Reading an antibody interface with a carrier domain protein

The target is a carrier domain-containing protein from Actinomycetes, possibly a single domain of it. The binder, an antibody Fv, meets a mostly helical site where hydrophobic side chains lie beside polar ones.

Target sequence: MQSETQSMIENVARKNLARVLESDVAPGDLDLDTDLAGDYGLTSLNKVVFLMSACDEAGVSLASFTEPDVAGMTTLREVTEALTRHAGEVA

Starting design: VH: QVQLVQSGAEVKKPGASVKVSCKAFGYTFTDSAIHWVRQAPGQGLEWVGWIIIRIGKTNYAQKFQGRVTMTRDTSISTAYMELSRLRSDDTAVYYCARDEINIDSMDIWGQGTMVTVSS VL: DIQMTQSPSSVSASVGDRVTIACRASESVGSDLNWYQQRPGKAPQLLIYAASNLHSGVPSRFSGSGSGTDFTLTINSLQPEDFATYYCQQSYGLSRTFGGGTKLEIK

Structure prediction before any mutation:
């Protein structure tokens, strides 16, 4: 069951990824399970920019994530789940 | 013309601090990250850290944690690296290098700043 | 941190030779491996990014290959300006690590 929070965070993640990729792809057309680095070409530093924006918009602190956490988030689904967990921790 | 211009050579005593500047020309500074890389005389390249210019986020090599601070001033397109509690083995040329962050590589390098730490 | 090991540490070669330099990562870095050239007294210059992509303006006699842990820089038909030190560098995670360098000397 997807919460209102999880749906909002997914939309935030999609929008911020689309912006960083500078792609014509609409946020809604981004695939949740596609590899961010290998298939979308997201560089490691651009991943930090993406996560900073998404965290800020979702009300999650980027400091909640370690370097291994960042490396381990390889898809939009994983980013959404991680952000949702940390948003729930504040609650 | 895209280039990075660094501040001049420094001579410091052990225990002091040094702050090296790196001014960017010919590109949108806020679209980049700046890496700092050092090279001791006769030695290889050693990564010190990066700063993502737009957001000010930094990441430092573990060896330098607690001794290095990287900052930037976007109004003058300048990045800074400050290294504290200097030791003789900090003697090196310190380079700044641009990362366009879309290719995860250091594509433009400054000329280097020699920092000498001696008694 | 991911350790990067280059071999050989130095090599002597003649103009016109083909030279191969190896770089090994202590753990997989995918294709996130860059190569730099440093001429004596100069700043490094980017040659190859993402294992195999030539940086703008780099001659086609340079090529990179590999993925995971094992990477190779190849220089076909060495020119006088190619005598320099070469460094690999991983960009996989948030840290960066350079290899120890390979000094290419004129024979």
């Amino acid at each position: 069951m997807q919460s209102e929070t999880q749906s909002m965070i997914e939309n935030v993640a999609r929008k911020n990824l689309a912006r960083v990729l500078e792609s014509d792809v609409a946020p809604g057309d981004l695939d949740l399970d596609t590899d961010l680095a290998g298939d979308y070409g997201l560089t490691s530093l651009n991943k930090v920019v993406f996560l900073m924006s998404a965290c800020d918009e979702a009300g999650v602190s980027l400091a909640s994530f370690t370097e291994p956490d960042v490396a381990g988030m390889t898809t939009l689904r994983e980013v959404t789940e991680a952000l949702t967990r940390h948003a729930g921790e504040v609650a | 013309q895209v280039q990075l211009v660094q501040s001049g050579a420094e001579v410091k005593k052990p225990g002091a601090s040094v702050k090296v500047s790196c001014k960017a020309f010919g590109y949108t500074f806020t679209d980049s990250a700046i890496h700092w890389v050092r090279q001791a005389p006769g030695q290889g390249l050693e990564w010190v850290g990066w700063i993502i210019i737009r957001i000010g986020k930094t990441n430092y090599a573990q060896k330098f944690q607690g001794r290095v601070t990287m900052t930037r001033d976007t109004s003058i397109s300048t990045a800074y690296m400050e290294l504290s509690r200097l030791r003789s083995d900090d003697t090196a040329v310190y380079y700044c290098a641009r990362d366009e962050i879309n290719i995860d590589s250091m594509d433009i390098w400054g000329q280097g700043t020699m920092v000498t730490v001696s008694s | 941190d991911i350790q990067m090991t280059q071999s050989p540490s130095s090599v002597s070669a003649s103009v016109g030779d083909r030279v191969t330099i190896a770089c090994r990562a202590s753990e997989s870095v995918g294709s996130d491996l860059n190569w730099y050239q440093q001429r004596p007294g100069k700043a490094p210059q980017l040659l190859i990014y993402a294992a195999s992509n030539l940086h703008s303006g780099v001659p086609s006699r340079f090529s990179g290959s590999g993925s995971g842990t094992d990477f190779t820089l190849t220089i076909n038909s060495l020119q006088p300006e190619d005598f320099a030190t070469y460094y690999c560098q991983q960009s996989y995670g948030l840290s960066r690590t350079f290899g120890g360098g390979t000094k290419l000397e004129i024979k």

Numbering runs sequentially along each chain. At the start, VH CDR-H2 covers target Leu45, Val48, Val49 and Met52, CDR-H3 meets Thr43 through Asn46, and VL CDR-L3 reaches Ser44 and Glu67. All structures and outcomes here are model predictions, not experimental measurements. Each mutant is built on and compared with the reference, the best design so far.

1. Q: VH Asp104 rests against target Thr43 and Ser44, hydrogen bonding to the Ser44 side chain and the backbone of Ser44 and Leu45. What does VH p.Asp104Tyr do? A: The mutant ranks worse, and the model cannot place it reliably. A compact carboxylate probably suits these polar groups in a way that a bulky ring cannot.

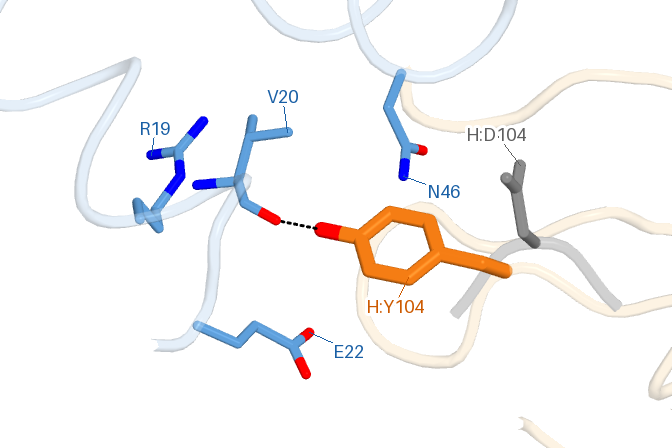
VH p.Asp104Tyr is shown with the old binder laid onto the new pose, the old side chain gray, the new orange, and target Arg19, Val20, Glu22 and Asn46 blue. Here and below, any dashes link polar atoms that lie close in one sampled model; the description keeps to bonds found in a majority of the models.

2. Q: VH Asn102 hydrogen bonds to target Asn46, VL Asp32 has no steady contact, and VL Arg96 hydrogen bonds to target Ser44. How does VH p.Asn102Ser / VL p.Asp32Ser / VL p.Arg96Glu fare? A: It is less likely to bind, by the model, and its pose is uncertain. Disturbed hydrogen bonds or the charge reversal could be responsible, but their effects cannot be separated.

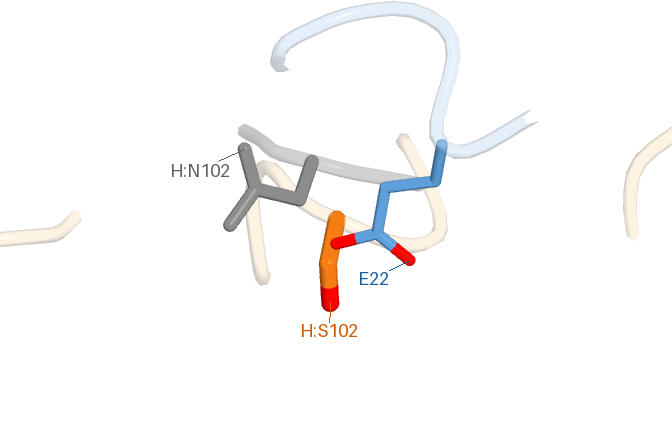
VH p.Asn102Ser appears with target Glu22, the old binder overlaid on the new pose.

3. Q: VL Leu94 lies against target Glu67. What follows from VL p.Leu94Asn? A: A predicted loss follows, with no dependable pose. Glutamate has a hydrocarbon stem beneath its charged tip, so a nonpolar neighbor may suit it better than an amide does.

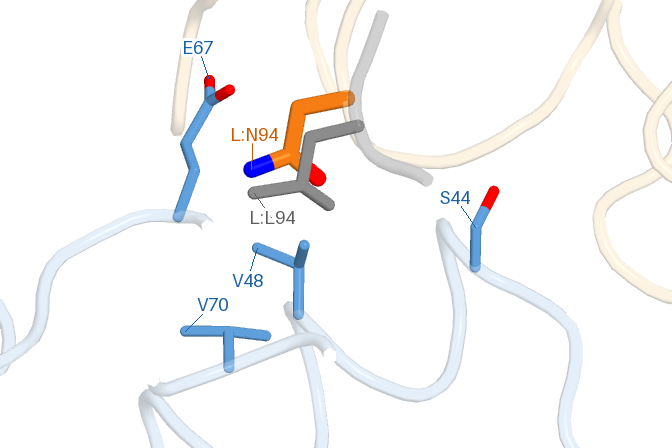
VL p.Leu94Asn is drawn with target Ser44, Val48, Glu67 and Val70.

4. Q: VH Lys57, in CDR-H2, only grazes target Val48 and Leu62. What happens with VH p.Lys57Val? A: The mutant ranks better and becomes the reference. Valine settles against those same residues. The likely reason is that a short hydrocarbon side chain can cover this hydrophobic surface without drawing a charge out of water.

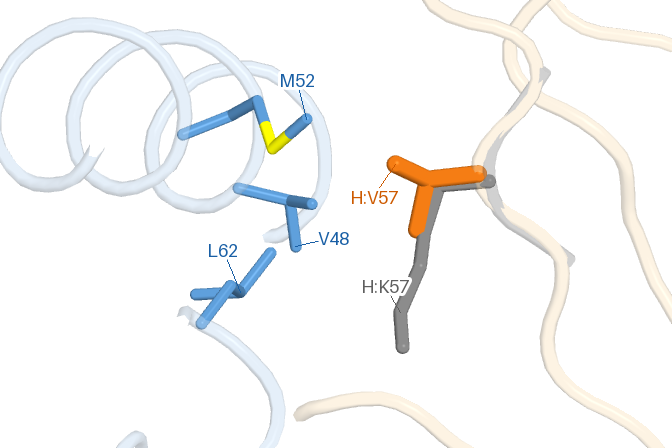
VH p.Lys57Val is shown with target Val48, Met52 and Leu62.

5. Q: VH Ile101 contacts target Leu45 and Asn46 and makes a backbone hydrogen bond to Thr43. What does VH p.Ile101Asn change? A: It ranks about the same and is not kept. Asn101 makes a backbone bond to target Asn46, while VH Asn102 takes over the former Ile101 contacts. VH Asp99 loses its packing with target Leu45, as does VH Asp104 with Thr43. The loop seems to compensate by redistributing its contacts.

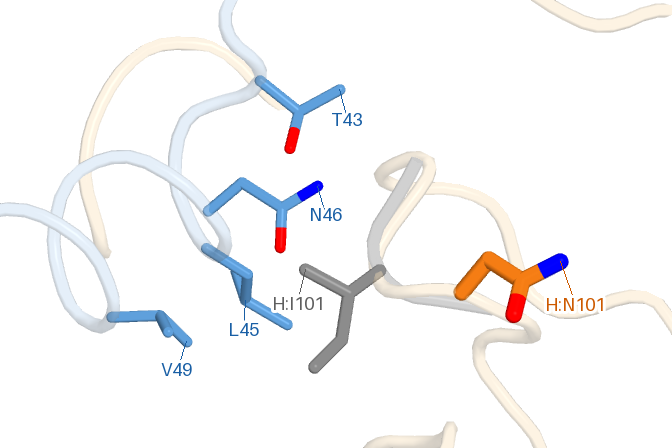
VH p.Ile101Asn appears with target Thr43, Leu45, Asn46 and Val49.

6. Q: VL Ser95 makes only glancing contact with target Glu67. How does VL p.Ser95Arg compare? A: There is no clear predicted change, so serine stays. Arginine forms a salt bridge with Glu67 and VL Arg96 gains packing with target Leu45, but VL Gly93 loses its backbone bond to target Ser44. These changes may cancel, and pairing charges also costs them some hydration.

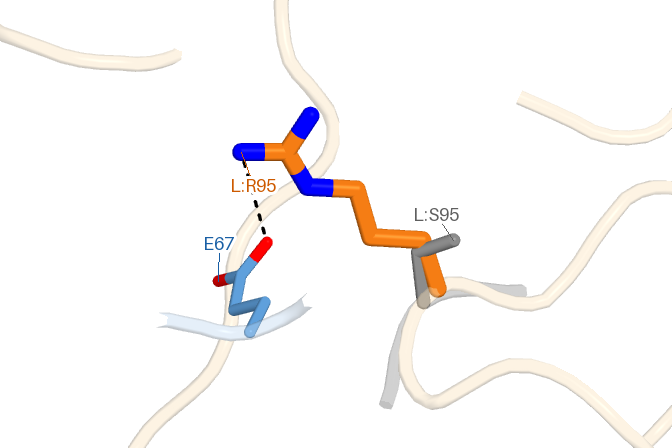
VL p.Ser95Arg is drawn with target Glu67.

7. Q: VH Ile52 covers target Val48 and Val49, VH Asn102 hydrogen bonds to Asn46, and VH Asp104 touches Thr43 and bonds to Ser44. What comes of VH p.Ile52Met / p.Asn102Gln / p.Asp104Arg? A: The predicted loss is large, and no reliable pose emerges. Replacing the small acid with a long cation is a plausible cause, given mutant 1, though the other mutations may contribute.

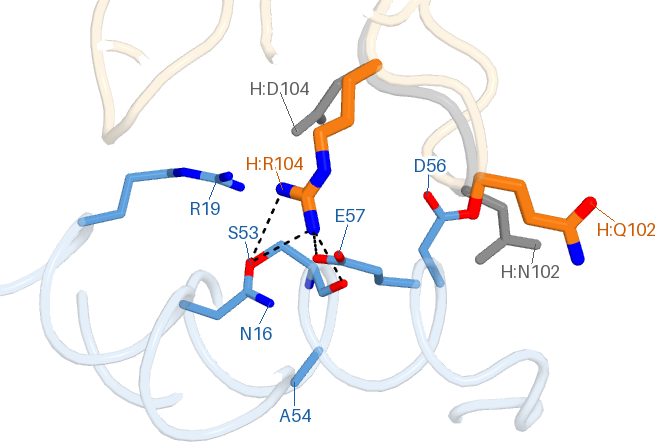
VH p.Asp104Arg / p.Asn102Gln appears with target Asn16, Arg19, Asp56 and Glu57, the old binder overlaid on the new pose.

8. Q: VH Ala33, in CDR-H1, brushes target Leu45, VH Asn102 bonds to Asn46, and VL Leu94 rests on Glu67 and Val70. What about VH p.Ala33Arg / VH p.Asn102Phe / VL p.Leu94Tyr? A: This mutant ranks far worse and cannot be placed with confidence. Every replacement is larger, which suggests crowding without identifying where.

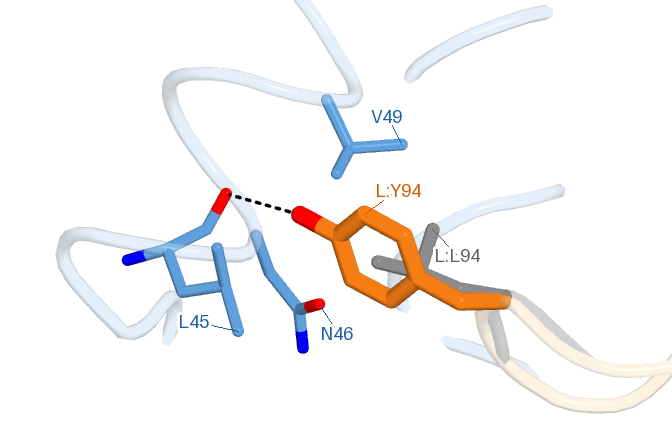
VL p.Leu94Tyr is shown with target Leu45, Asn46 and Val49, the old binder laid onto the new pose.

9. Q: With VL Leu94 against target Glu67 and Val70, what does VL p.Leu94Ile do? A: The ranking hardly moves, and leucine stays. Isoleucine retains packing with Glu67 but not Val70, while VH Asp104 gains packing with target Ser44 and VL Ser95 hydrogen bonds to Glu67. Set beside the asparagine result, this suggests that hydrophobic character matters more here than exact branching.

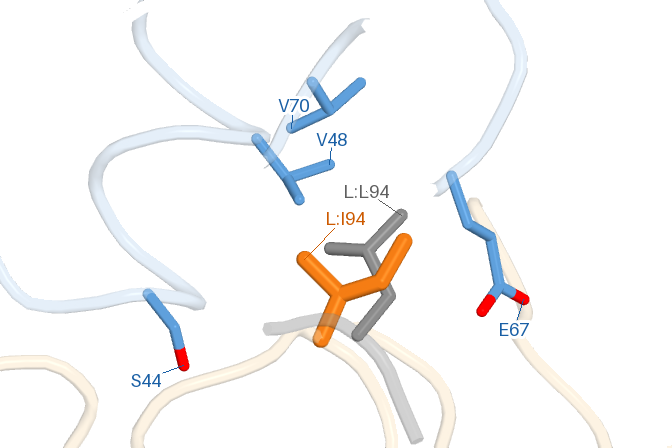
VL p.Leu94Ile appears with target Ser44, Val48, Glu67 and Val70.

10. Q: VH Ile55, in CDR-H2, sits against target Val49 and Met52. What is the effect of VH p.Ile55Thr? A: By the model, the mutant is far less likely to bind, and its pose is unresolved. Threonine is shorter and carries a hydroxyl, so it probably covers less of this nonpolar patch while bringing a polar group into it.

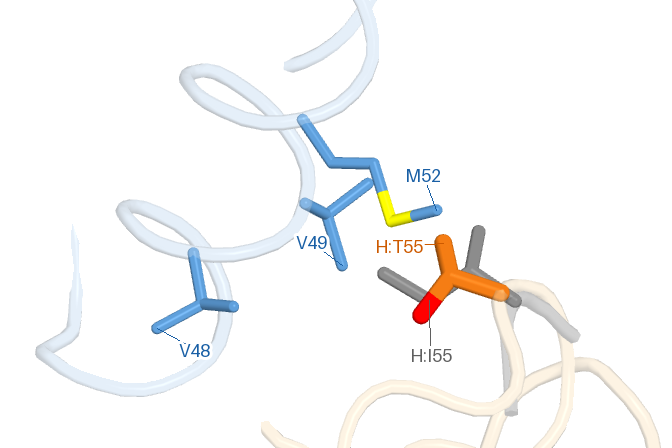
VH p.Ile55Thr is drawn with target Val48, Val49 and Met52.

11. Q: VH Ile55 covers target Val49 and Met52, VH Ile101 engages Thr43, Leu45 and Asn46, and VH Asn102 bonds to Asn46. Where does VH p.Ile55Val / p.Ile101Thr / p.Asn102Gln rank? A: It ranks worse. Val55 keeps only target Met52, which VH Val57 now also reaches. Thr101 touches Leu45 and hydrogen bonds to Thr43 and Asn46, while Gln102 merely skims the target. The added polar contacts may not repay the lost Val49 packing and Asn102 bond, but no mutation is isolated.

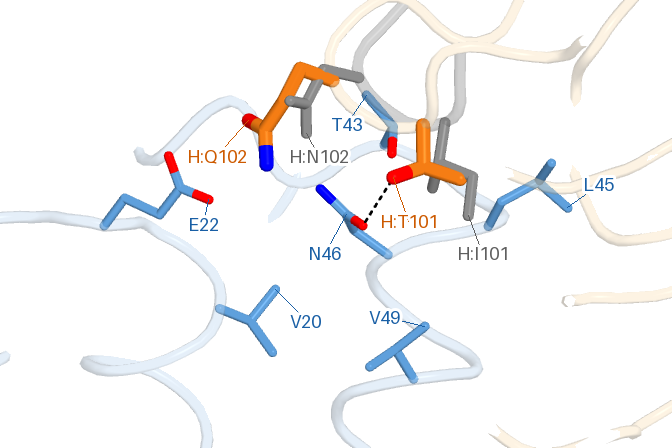
VH p.Ile101Thr / p.Asn102Gln is shown with target Val20, Glu22, Thr43, Leu45 and Asn46.

12. Q: VH Asp99, in CDR-H3, lies against target Leu45. How does the model respond to VH p.Asp99Leu? A: It gives a large predicted loss and no trustworthy pose. The contact does not explain this, since leucine would seem a natural partner for leucine. Aspartate may instead help to shape the loop.

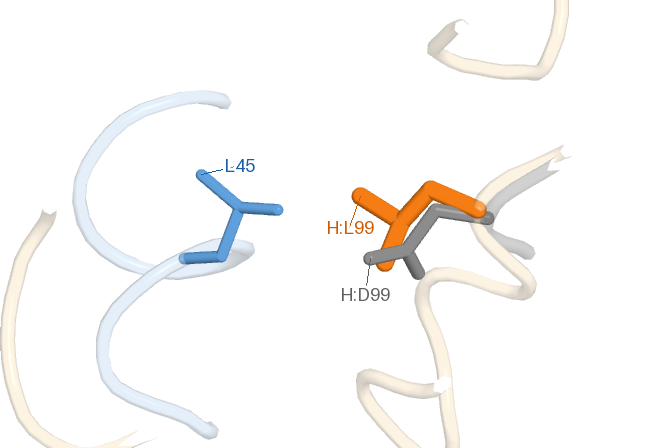
VH p.Asp99Leu appears with target Leu45, the old binder overlaid on the new pose.

13. Q: VL Arg96 hydrogen bonds to target Ser44. What happens with VL p.Arg96Leu? A: The mutant is about as likely to bind, by the model, and is not carried forward. Leu96 has no steady target contact, and VL Gly93 loses its bond to Ser44. In possible compensation, VL Leu94 reaches target Val48 and VL Ser95 bonds to target Glu67.

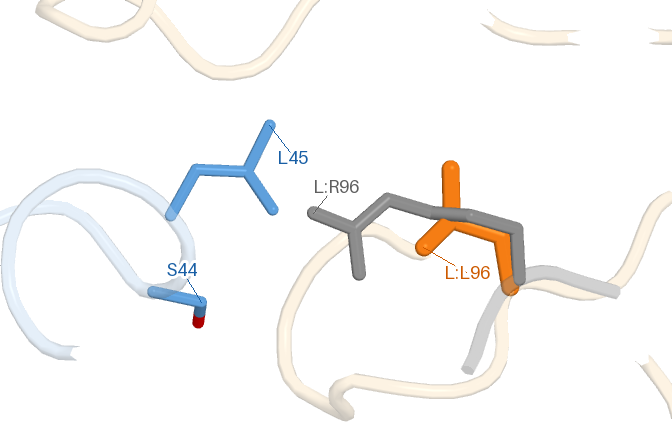
VL p.Arg96Leu is drawn with target Ser44 and Leu45.

14. Q: VH Ala33 grazes target Leu45, VH Asp99 rests against it, and VL Leu94 contacts Glu67 and Val70. How does VH p.Ala33Ser / VH p.Asp99Ile / VL p.Leu94Val fare? A: It ranks far worse, with an uncertain pose. A hydrophobic replacement for Asp99 echoes mutant 12 and could be enough, although the accompanying mutations cannot be cleared.

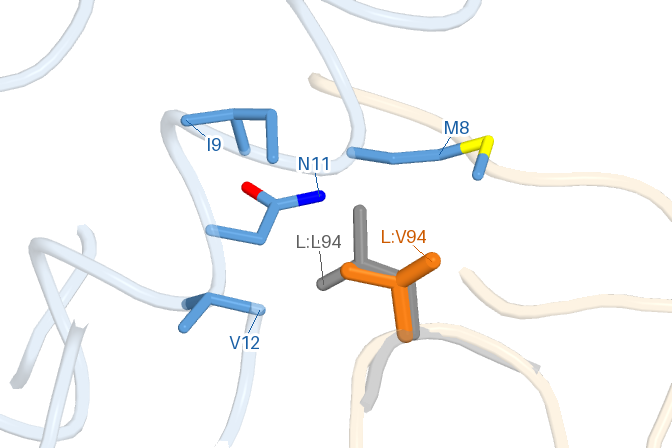
VL p.Leu94Val is shown with target Met8, Ile9, Asn11 and Val12, the old binder laid onto the new pose.

15. Q: VH Asn102 hydrogen bonds to target Asn46. What does VH p.Asn102Pro do alone? A: A large predicted loss results, and the model finds no convincing placement. Beyond removing the amide side chain, proline restricts the backbone and lacks its NH group, so it may distort CDR-H3.

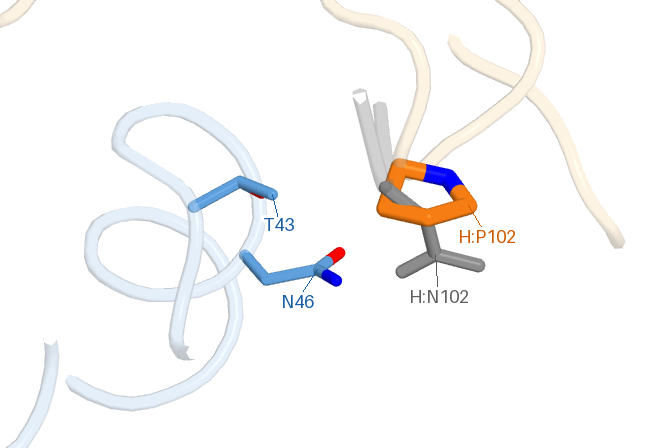
VH p.Asn102Pro appears with target Thr43 and Asn46.

16. Q: VL Gly93 makes a backbone hydrogen bond to target Ser44. What follows from VL p.Gly93Ser? A: The mutant is far more likely to bind, by the model, and becomes the reference. Ser93 hydrogen bonds to target Glu67 instead. VL Leu94 adds a backbone bond to Glu67 and contact with target Val48, and VH Asp104 gains packing with Ser44. Serine probably both supplies a partner for the carboxylate and steadies a loop that glycine leaves flexible.

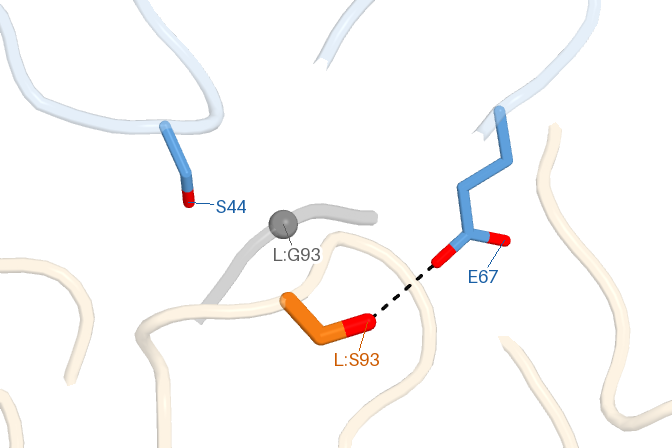
VL p.Gly93Ser is drawn with target Ser44 and Glu67.

17. Q: VH Ile101 has a backbone bond to target Thr43 and rests on Leu45 and Asn46, VH Asn102 bonds to Asn46, and VH Ile103 brushes Thr43. What comes of VH p.Ile101Leu / p.Asn102Ser / p.Ile103Arg? A: A predicted gain makes this the reference. Leu101 keeps the Thr43 bond and Leu45 packing and adds a backbone bond to Asn46, while Ser102 and Arg103 scarcely meet the target. That added bond also appears in mutants 5 and 11 without a gain, so contacts alone do not explain the result, and the credit belongs to the set.

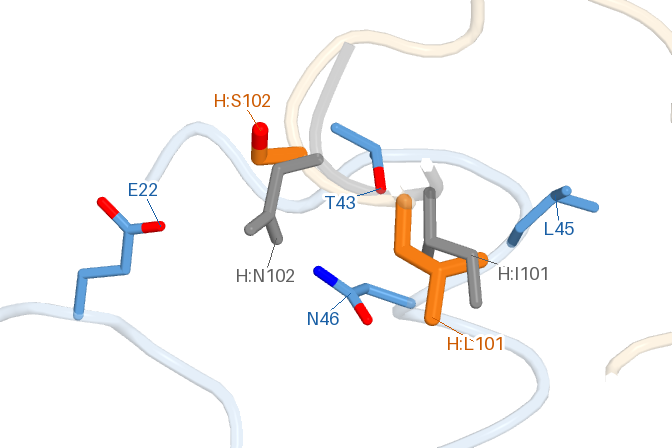
VH p.Ile101Leu / p.Asn102Ser is shown with target Glu22, Thr43, Leu45 and Asn46.

18. Q: VH Ile52 now covers target Leu45, Val48 and Val49, VH Leu101 engages Thr43, Leu45 and Asn46, and VH Ser102 skims Thr43 and Asn46. How does VH p.Ile52Gln / p.Leu101Asp / p.Ser102Thr compare? A: It ranks far worse and has no dependable pose. Bringing an amide and a charge to the hydrophobic surface around Leu45 is a likely cause, though each mutation's share is unknown.

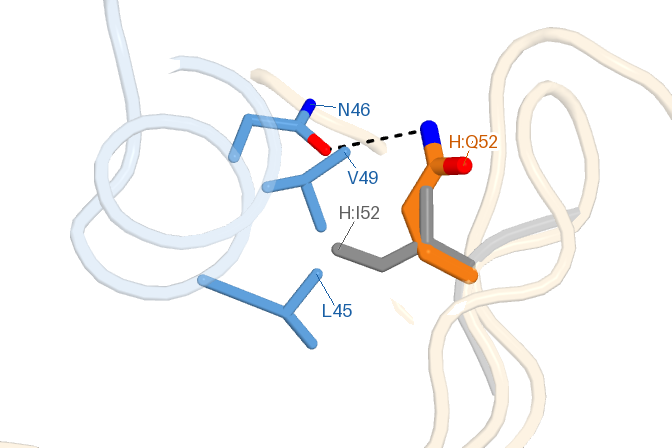
VH p.Ile52Gln appears with target Leu45, Asn46 and Val49, the old binder overlaid on the new pose.

The best design overall is mutant 17, which carries VH p.Lys57Val / p.Ile101Leu / p.Asn102Ser / p.Ile103Arg and VL p.Gly93Ser. It ranks far better than the start, and its interface is predicted with confidence.

Final design: VH: QVQLVQSGAEVKKPGASVKVSCKAFGYTFTDSAIHWVRQAPGQGLEWVGWIIIRIGVTNYAQKFQGRVTMTRDTSISTAYMELSRLRSDDTAVYYCARDELSRDSMDIWGQGTMVTVSS VL: DIQMTQSPSSVSASVGDRVTIACRASESVGSDLNWYQQRPGKAPQLLIYAASNLHSGVPSRFSGSGSGTDFTLTINSLQPEDFATYYCQQSYSLSRTFGGGTKLEIK

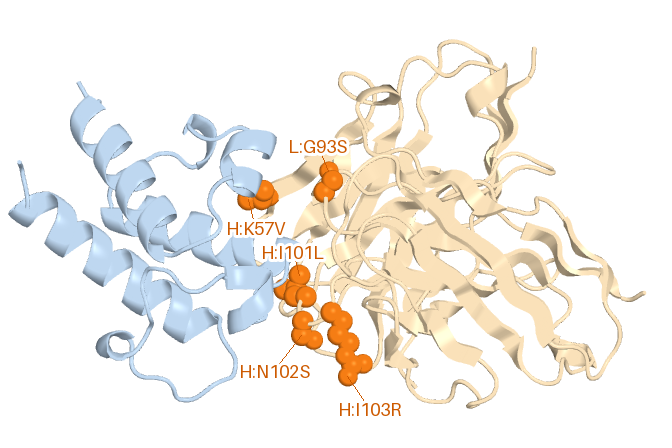
The whole final complex shows the target in pale blue and the binder in pale orange, with side chains that differ from the start as orange spheres.

For this target, the predictions favor hydrophobic cover over Leu45, Val48, Val49, Met52 and Leu62, supplied by VH Trp50, Ile52, Ile55 and Val57. At the polar edge, they favor VH Asp104 hydrogen bonding to target Ser44 and the Leu45 backbone, with VH Leu101 making backbone bonds to Thr43 and Asn46. Around target Glu67, they favor a small hydrogen bond donor at VL position 93 and leucine or isoleucine at VL 94. A salt bridge from VL 95 brings no clear benefit.

The predictions argue against polar replacements for VH Ile55 or VL Leu94, bulky ones for VH Asp104, hydrophobic ones for VH Asp99, and proline at VH 102. They favor a binder that keeps nonpolar side chains on the target's helical patch and compact polar ones along its rim.